The target was shikimate kinase from Alphaproteobacteria.

Target sequence: MRRLKKTVVMVGMMGAGKTAVGTAVARSLAVPFLDSDEEIVKAAQRSIAEIFERDGEPFFRARETEVLARLLRGTPCILSTGGGAFLAETNRRLVQEAGVSVWLRADLDLLWQRVRHKTTRPLLRTGNPRETLRQLYEARVPLYSLADIVVDSAADLSIDEMAAKVVAALSARPDVLEEE

Starting binder sequence: DEEDEDERLIEEAYREIEKLFKEKSLSPEELRRRAYRIFRRVFEALKRRPGGKENFFEFFSFLSERFGGRPPFFLVELERLFDDDDDDDDRRRR

This is the structural model for those sequences.
């Protein structure tokens, strides 16, 4: 009954559920789910680690932009991006012109509960990962907030409930999701 | 014993990082490249261990402090590790 007219780009912090929620949304809309980092690996025929080690970050970011542009020109899908993809103004313009961005917003405490060590016995305790997560969150939230759509997560929402919220938000935009 | 080996490997990695950041003759690019190699070694050792991604996050946090809170591209590997395991962290999943 519904037809996706633009690729939906999932953005958000690690622990926000971009892959799980994006997969559920894709299933609900009967469209493909794609991962831009996997597409970079395919195009480069190298792992992301190899790309960074051999060619550096500017090279990776250029490949990321090229892959994003190609995927946005293709058949509408649900696209999960690495956390850094939406930070570049060039990439945000590509999404604005040819797709729609959805920020899976979770507060810092929720993100921490999802990424923190579940035991009291980590091998090493030399870092401050909670503070690291906070710093990343504060640096990135202003840029993620430029997304077209914001969908809030909560501790008690399942993946399917989150996907339903995303679909509902998309349904409010006939240029993105058409009822047929 | 695997736990003792992992602990020794990680301790060596921390020591190597500390020594590396005391080396004043390295260009910023060379420093990043060498730190990345140590980082990757720790990643490969930990990704197969129970609690490994969380210990890797601990190590990443340590490195982040050395780069003034903005590590270069190391964040991509960390984010992929947690993004790939989203479903495993949800207590409401089977």

All structures here were modeled, and every statement about binding is a prediction drawn from those models rather than a measurement.

The first mutant, D83H/R92M, was expected to bind about as well as the starting design and was not kept. On binder helix 4, D83 had formed a salt bridge with target K18, whereas histidine only packed against it. Position 92 made no steady contact either way. The salt bridge therefore seemed dispensable.

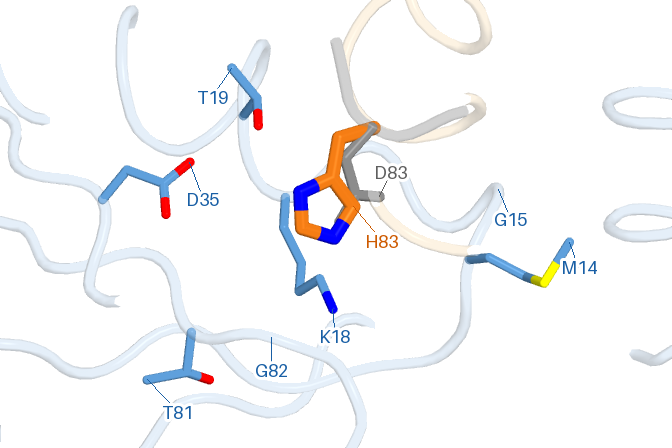
D83H near target K18, with the old side chain in gray, the new one in orange and target residues in blue. Throughout, dashed lines are the polar contacts of just the one model drawn; some don't hold up in repeat predictions, and the text doesn't count them.

R15E/E54P/N55L was expected to be a weaker binder than the start. On helix 3, N55 had touched target H117, P122 and L123 and hydrogen-bonded to the L123 backbone. Leucine, with no polar group, kept only H117. P54 still met target R116 and H117, although proline can strain a helix, and E15 merely grazed target R125. Either helix 3 substitution could have been responsible.

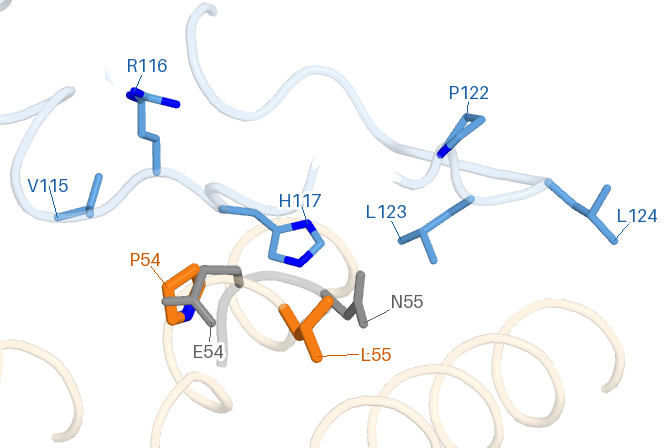
E54P/N55L near target R116, H117, P122 and L123.

R40W/E79Y also gave a weaker predicted binder. On helix 2, tryptophan stayed against target A49 but lost R40's salt bridge to target E53. On helix 4, tyrosine stayed against target M14 but lost E79's salt bridge to R140 and its hydrogen bond to the G83 backbone. Aromatic bulk apparently could not replace the charge pairing at one or both sites.

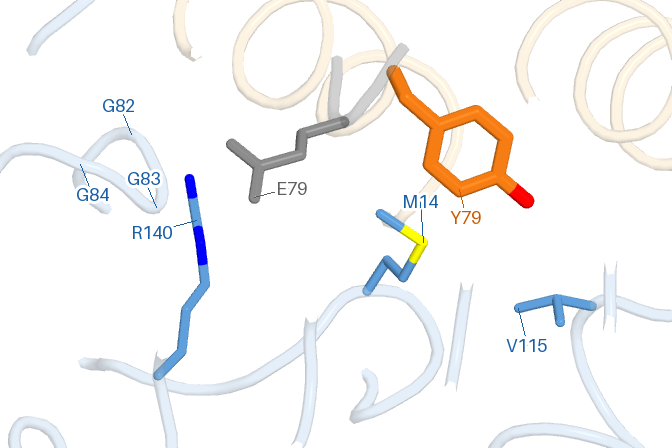
E79Y near target M14, G83 and R140.

E58S/F73W/E77F was expected to be a far weaker binder. It could not be placed reliably on the target, so its contacts were unknown. Previously, E58 had hydrogen-bonded to the backbone of target loop residues T126 and G127, F73 had rested on target F52 and E57, and E77 had brushed I48 and A49. Serine may have been too short, or the new rings too bulky.

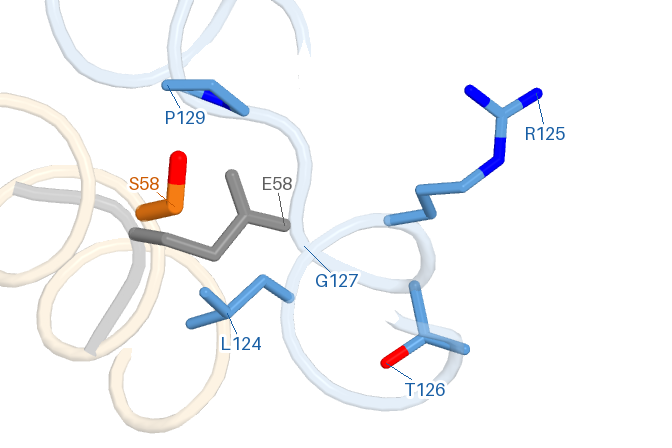
E58S near target L124, R125, T126, G127 and P129.

S64F/D90Y/R91E was expected to be a stronger binder and became the running best. S64, on helix 3, had hardly reached target T132, while phenylalanine covered T132, Q135 and L136. Two helix 5 positions also joined the interface. Y90 lay against target G17, A20, R114 and I159 and hydrogen-bonded to R114, and E91 met S158 and I159, bonding to the latter's backbone. The broader interface probably outweighed the loss of binder S61's hydrogen bond to T132, but the credit could not be divided.

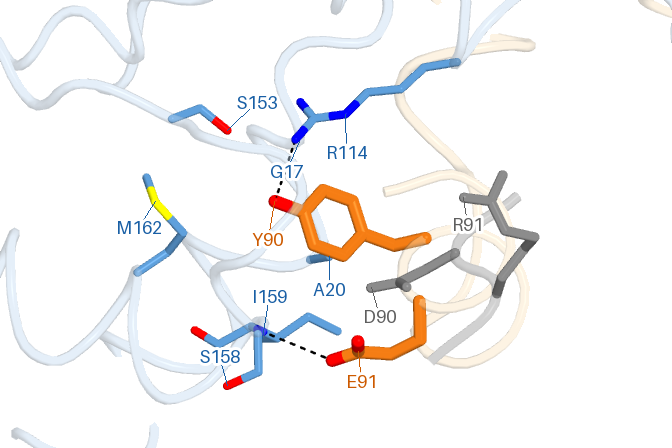
D90Y/R91E near target G17, A20, R114, S158 and I159.

Adding Y14M/L63V produced a stronger predicted binder again, and both substitutions were carried forward. On helix 1, methionine kept the tyrosine's packing on target T126 but gave up its hydrogen bond there and its contact with L124. Position 63 had no stable contact before or after. Elsewhere, binder R40 gained a salt bridge to target E50, and binder E77 a hydrogen bond to the target's A49 backbone. The substituted residues' own contacts did not explain the gain.

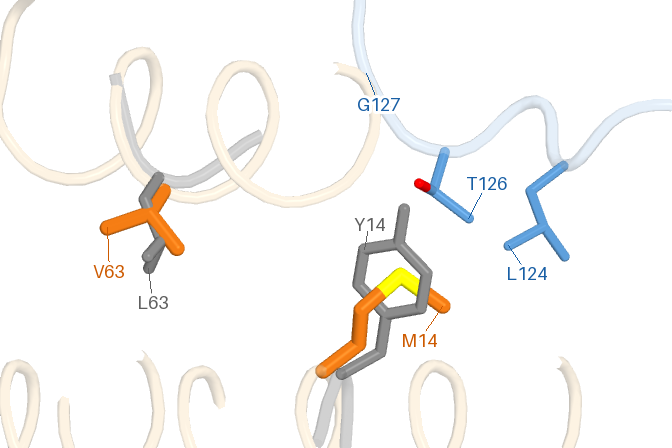
Y14M/L63V with target L124, T126 and G127.

E58Q/D86E left expected binding essentially unchanged, and the running best stood. E58 had been hydrogen-bonding to the target's G127 backbone. Glutamine bonded to both T126 and G127 and packed on L124 and P129, suggesting that this loop suited a long polar side chain, charged or not. On helix 4, E86 lost the aspartate's faint contact with target A20.

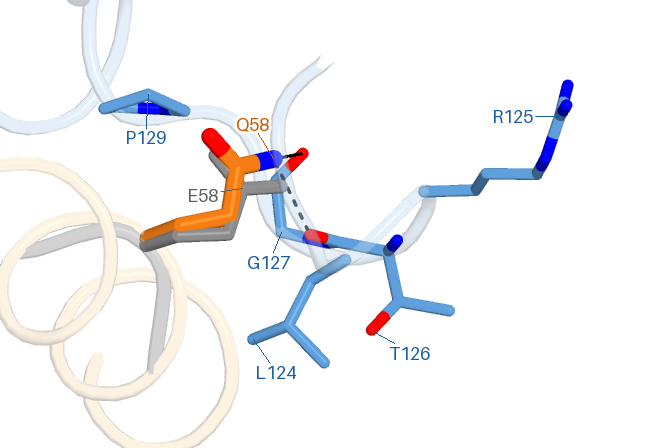
E58Q near target L124, T126, G127 and P129.

L78Y/F82V/R92K was expected to be a much weaker binder than the running best. On helix 4, Y78 touched target M14 as leucine had. F82 had spanned target M14 and V115, but valine reached only M14, and binder F57 lost V115 too. Position 92 stayed off the interface. A loosened hydrophobic cluster was a plausible cause, though the larger, more polar tyrosine may have contributed.

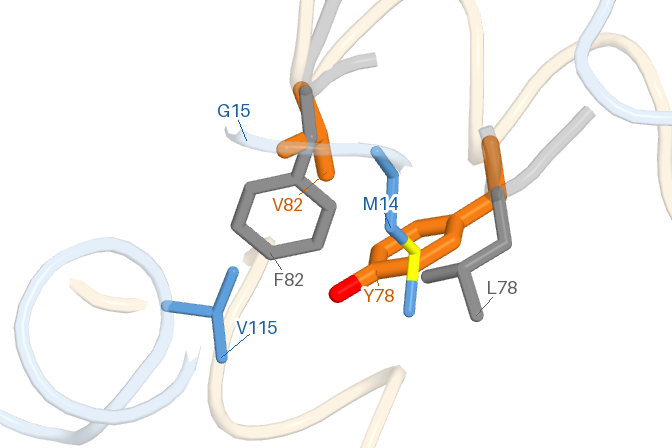
L78Y/F82V near target M14 and V115.

With E65I/E79D/D86G, the design was expected to be a weaker binder. D79 preserved the bonds to target G83 and R140 but, being one carbon shorter, no longer packed on target M14. On helix 3, I65 settled on target N128, which glutamate had only skimmed. G86 grazed target R114 instead of A20. The shorter acid or a glycine-weakened helix could each have accounted for the decline.

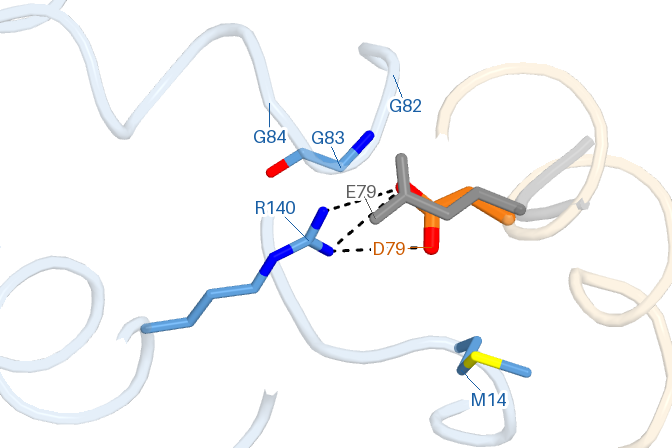
E79D near target M14, G83 and R140.

E58Q/F64K/D86E was likewise expected to be a weaker binder. Q58 again bonded to the target loop backbone, and E86 now touched target A20. Lysine traded F64's packing on target T132, Q135 and L136 for a hydrogen bond to Q135. Because E58Q/D86E alone had been neutral, the loss pointed to F64K, implying that this stretch of target helix favored a broad nonpolar face.

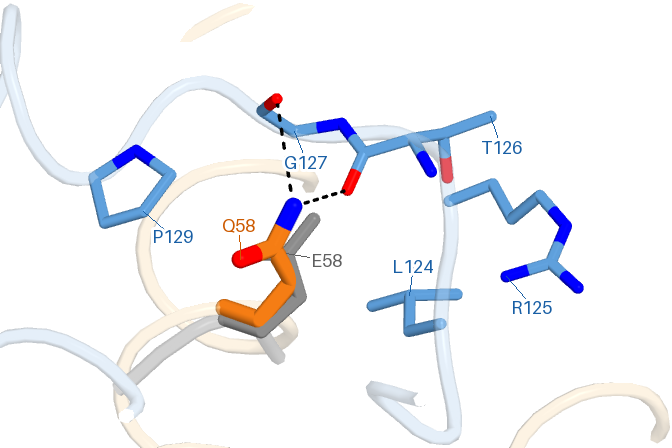
E58Q near target L124, T126, G127 and P129.

For P50G/F62P/F73T, the prediction was a far weaker binder. The binder shifted on the target, with P62 meeting L124 where F62 had lain on T126. Threonine scarcely reached target E57 and lost F73's contact with F52. Position 50, in a binder loop, had no steady contact either way. A proline within helix 3 and the removal of two interface rings were both likely liabilities.

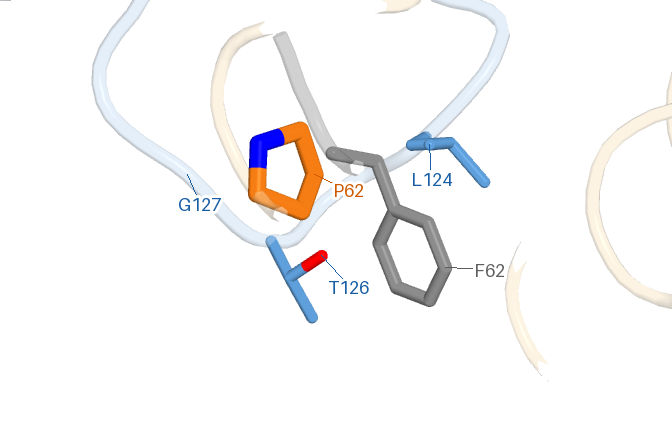
F62P near target L124, T126 and G127.

Y36F/E54P was expected to be a far weaker binder as well. On helix 2, F36 retained the tyrosine's contacts with target A49, F52 and E53. P54, however, met target L124 where E54 had touched H117, and the binder moved, breaking the salt bridge between its E3 and target R121. The proline seemed the likelier cause.

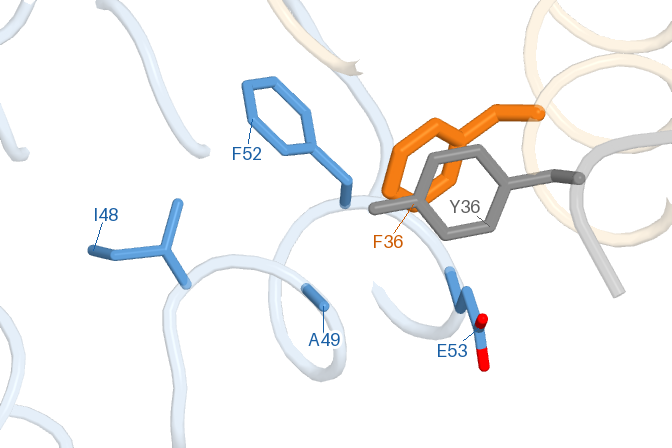
Y36F near target A49, F52 and E53.

F57H/R92N came out as a much weaker predicted binder. Its model gave no trustworthy binding position. F57, on helix 3, had been surrounded by target M14, V115, P129, T132 and L133, a mostly nonpolar pocket that would suit the smaller, polar histidine poorly. Position 92 had made no steady contact and had tolerated methionine, so suspicion fell mainly on F57H.

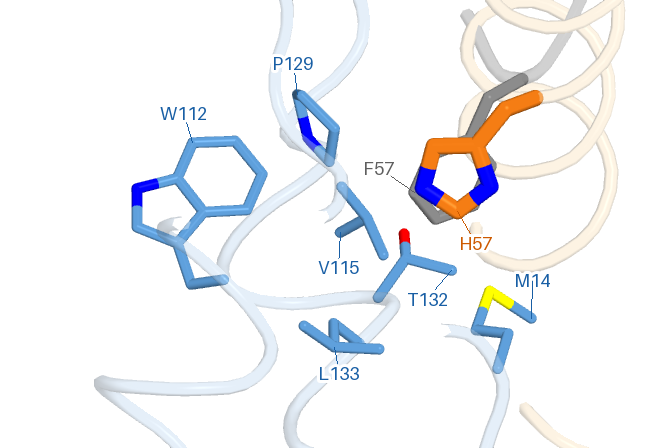
F57H near target M14, V115, P129, T132 and L133.

E54P/D88A was expected to bind far more weakly than the running best. The binder again shifted, and P54 left target H117 and only brushed R121 and L124. Position 88, on helix 5, had no lasting contact as either residue. All three mutants containing E54P had fared worse, consistent with proline disturbing helix 3, although it was never tested alone.

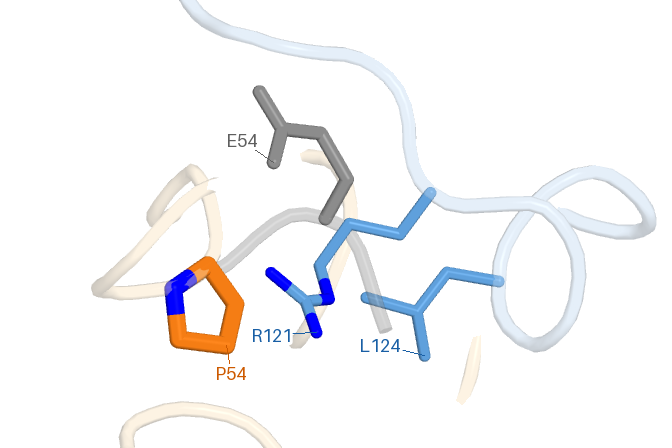
E54P near target R121 and L124, with the old binder laid onto the new pose.

D86M/D88T was expected to be neither a stronger nor a weaker binder and was not adopted. Methionine packed on target G17 and R114, where aspartate had only grazed A20, and T88 stayed off the interface. Binder F62 and E91 lost their packing on target T126 and I159, perhaps offsetting the new contacts.

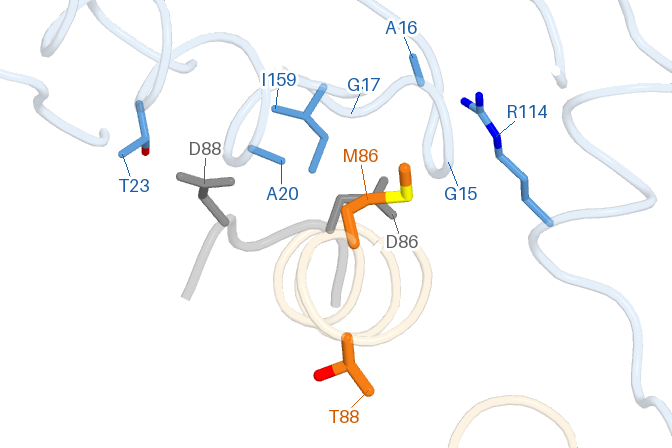
D86M/D88T with target G17, A20, R114 and I159.

The best design overall carried Y14M/L63V/S64F/D90Y/R91E. It was expected to be a stronger binder than the start, and its interface was modeled with confidence, although Y90's initial contacts did not persist.

Final binder sequence: DEEDEDERLIEEAMREIEKLFKEKSLSPEELRRRAYRIFRRVFEALKRRPGGKENFFEFFSFVFERFGGRPPFFLVELERLFDDDDDDDYERRR

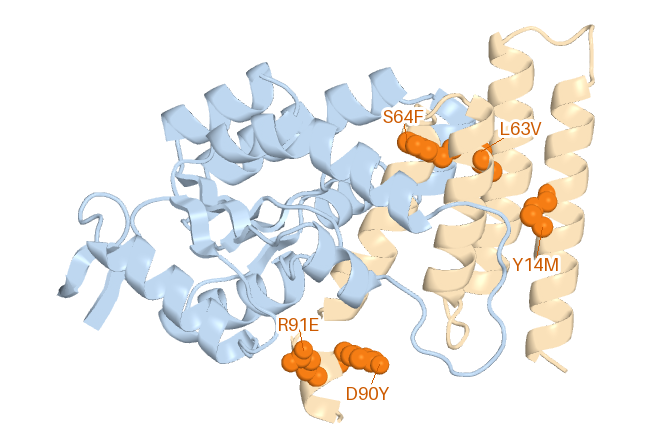
The final complex, with the target in pale blue, the binder in pale orange and the side chains that differ from the start as orange spheres.

The predictions favored an interface carried by large nonpolar side chains on binder helices 3 and 4. F57 and F82 covered target M14 and V115, with L78 alongside. F64 lay on target T132, Q135 and L136, and F73 and V76 on target F52. The evidence was cleanest for F64, while the other preferences were inferred from contacts and combined substitutions.

Around this core, the models favored glutamate at binder position 79 for target R140, G83 and M14, and arginine at 40 for target E50 and E53. They also favored asparagine at 55 near target H117, and glutamate or glutamine at 58 for the T126–G127 backbone. Binder positions 83, 86, 88 and 92 accepted some changes without predicted benefit. The predictions argued against proline in helix 3, smaller or more polar replacements for the interface phenylalanines, and aromatic rings in place of the charged residues at 40 and 79.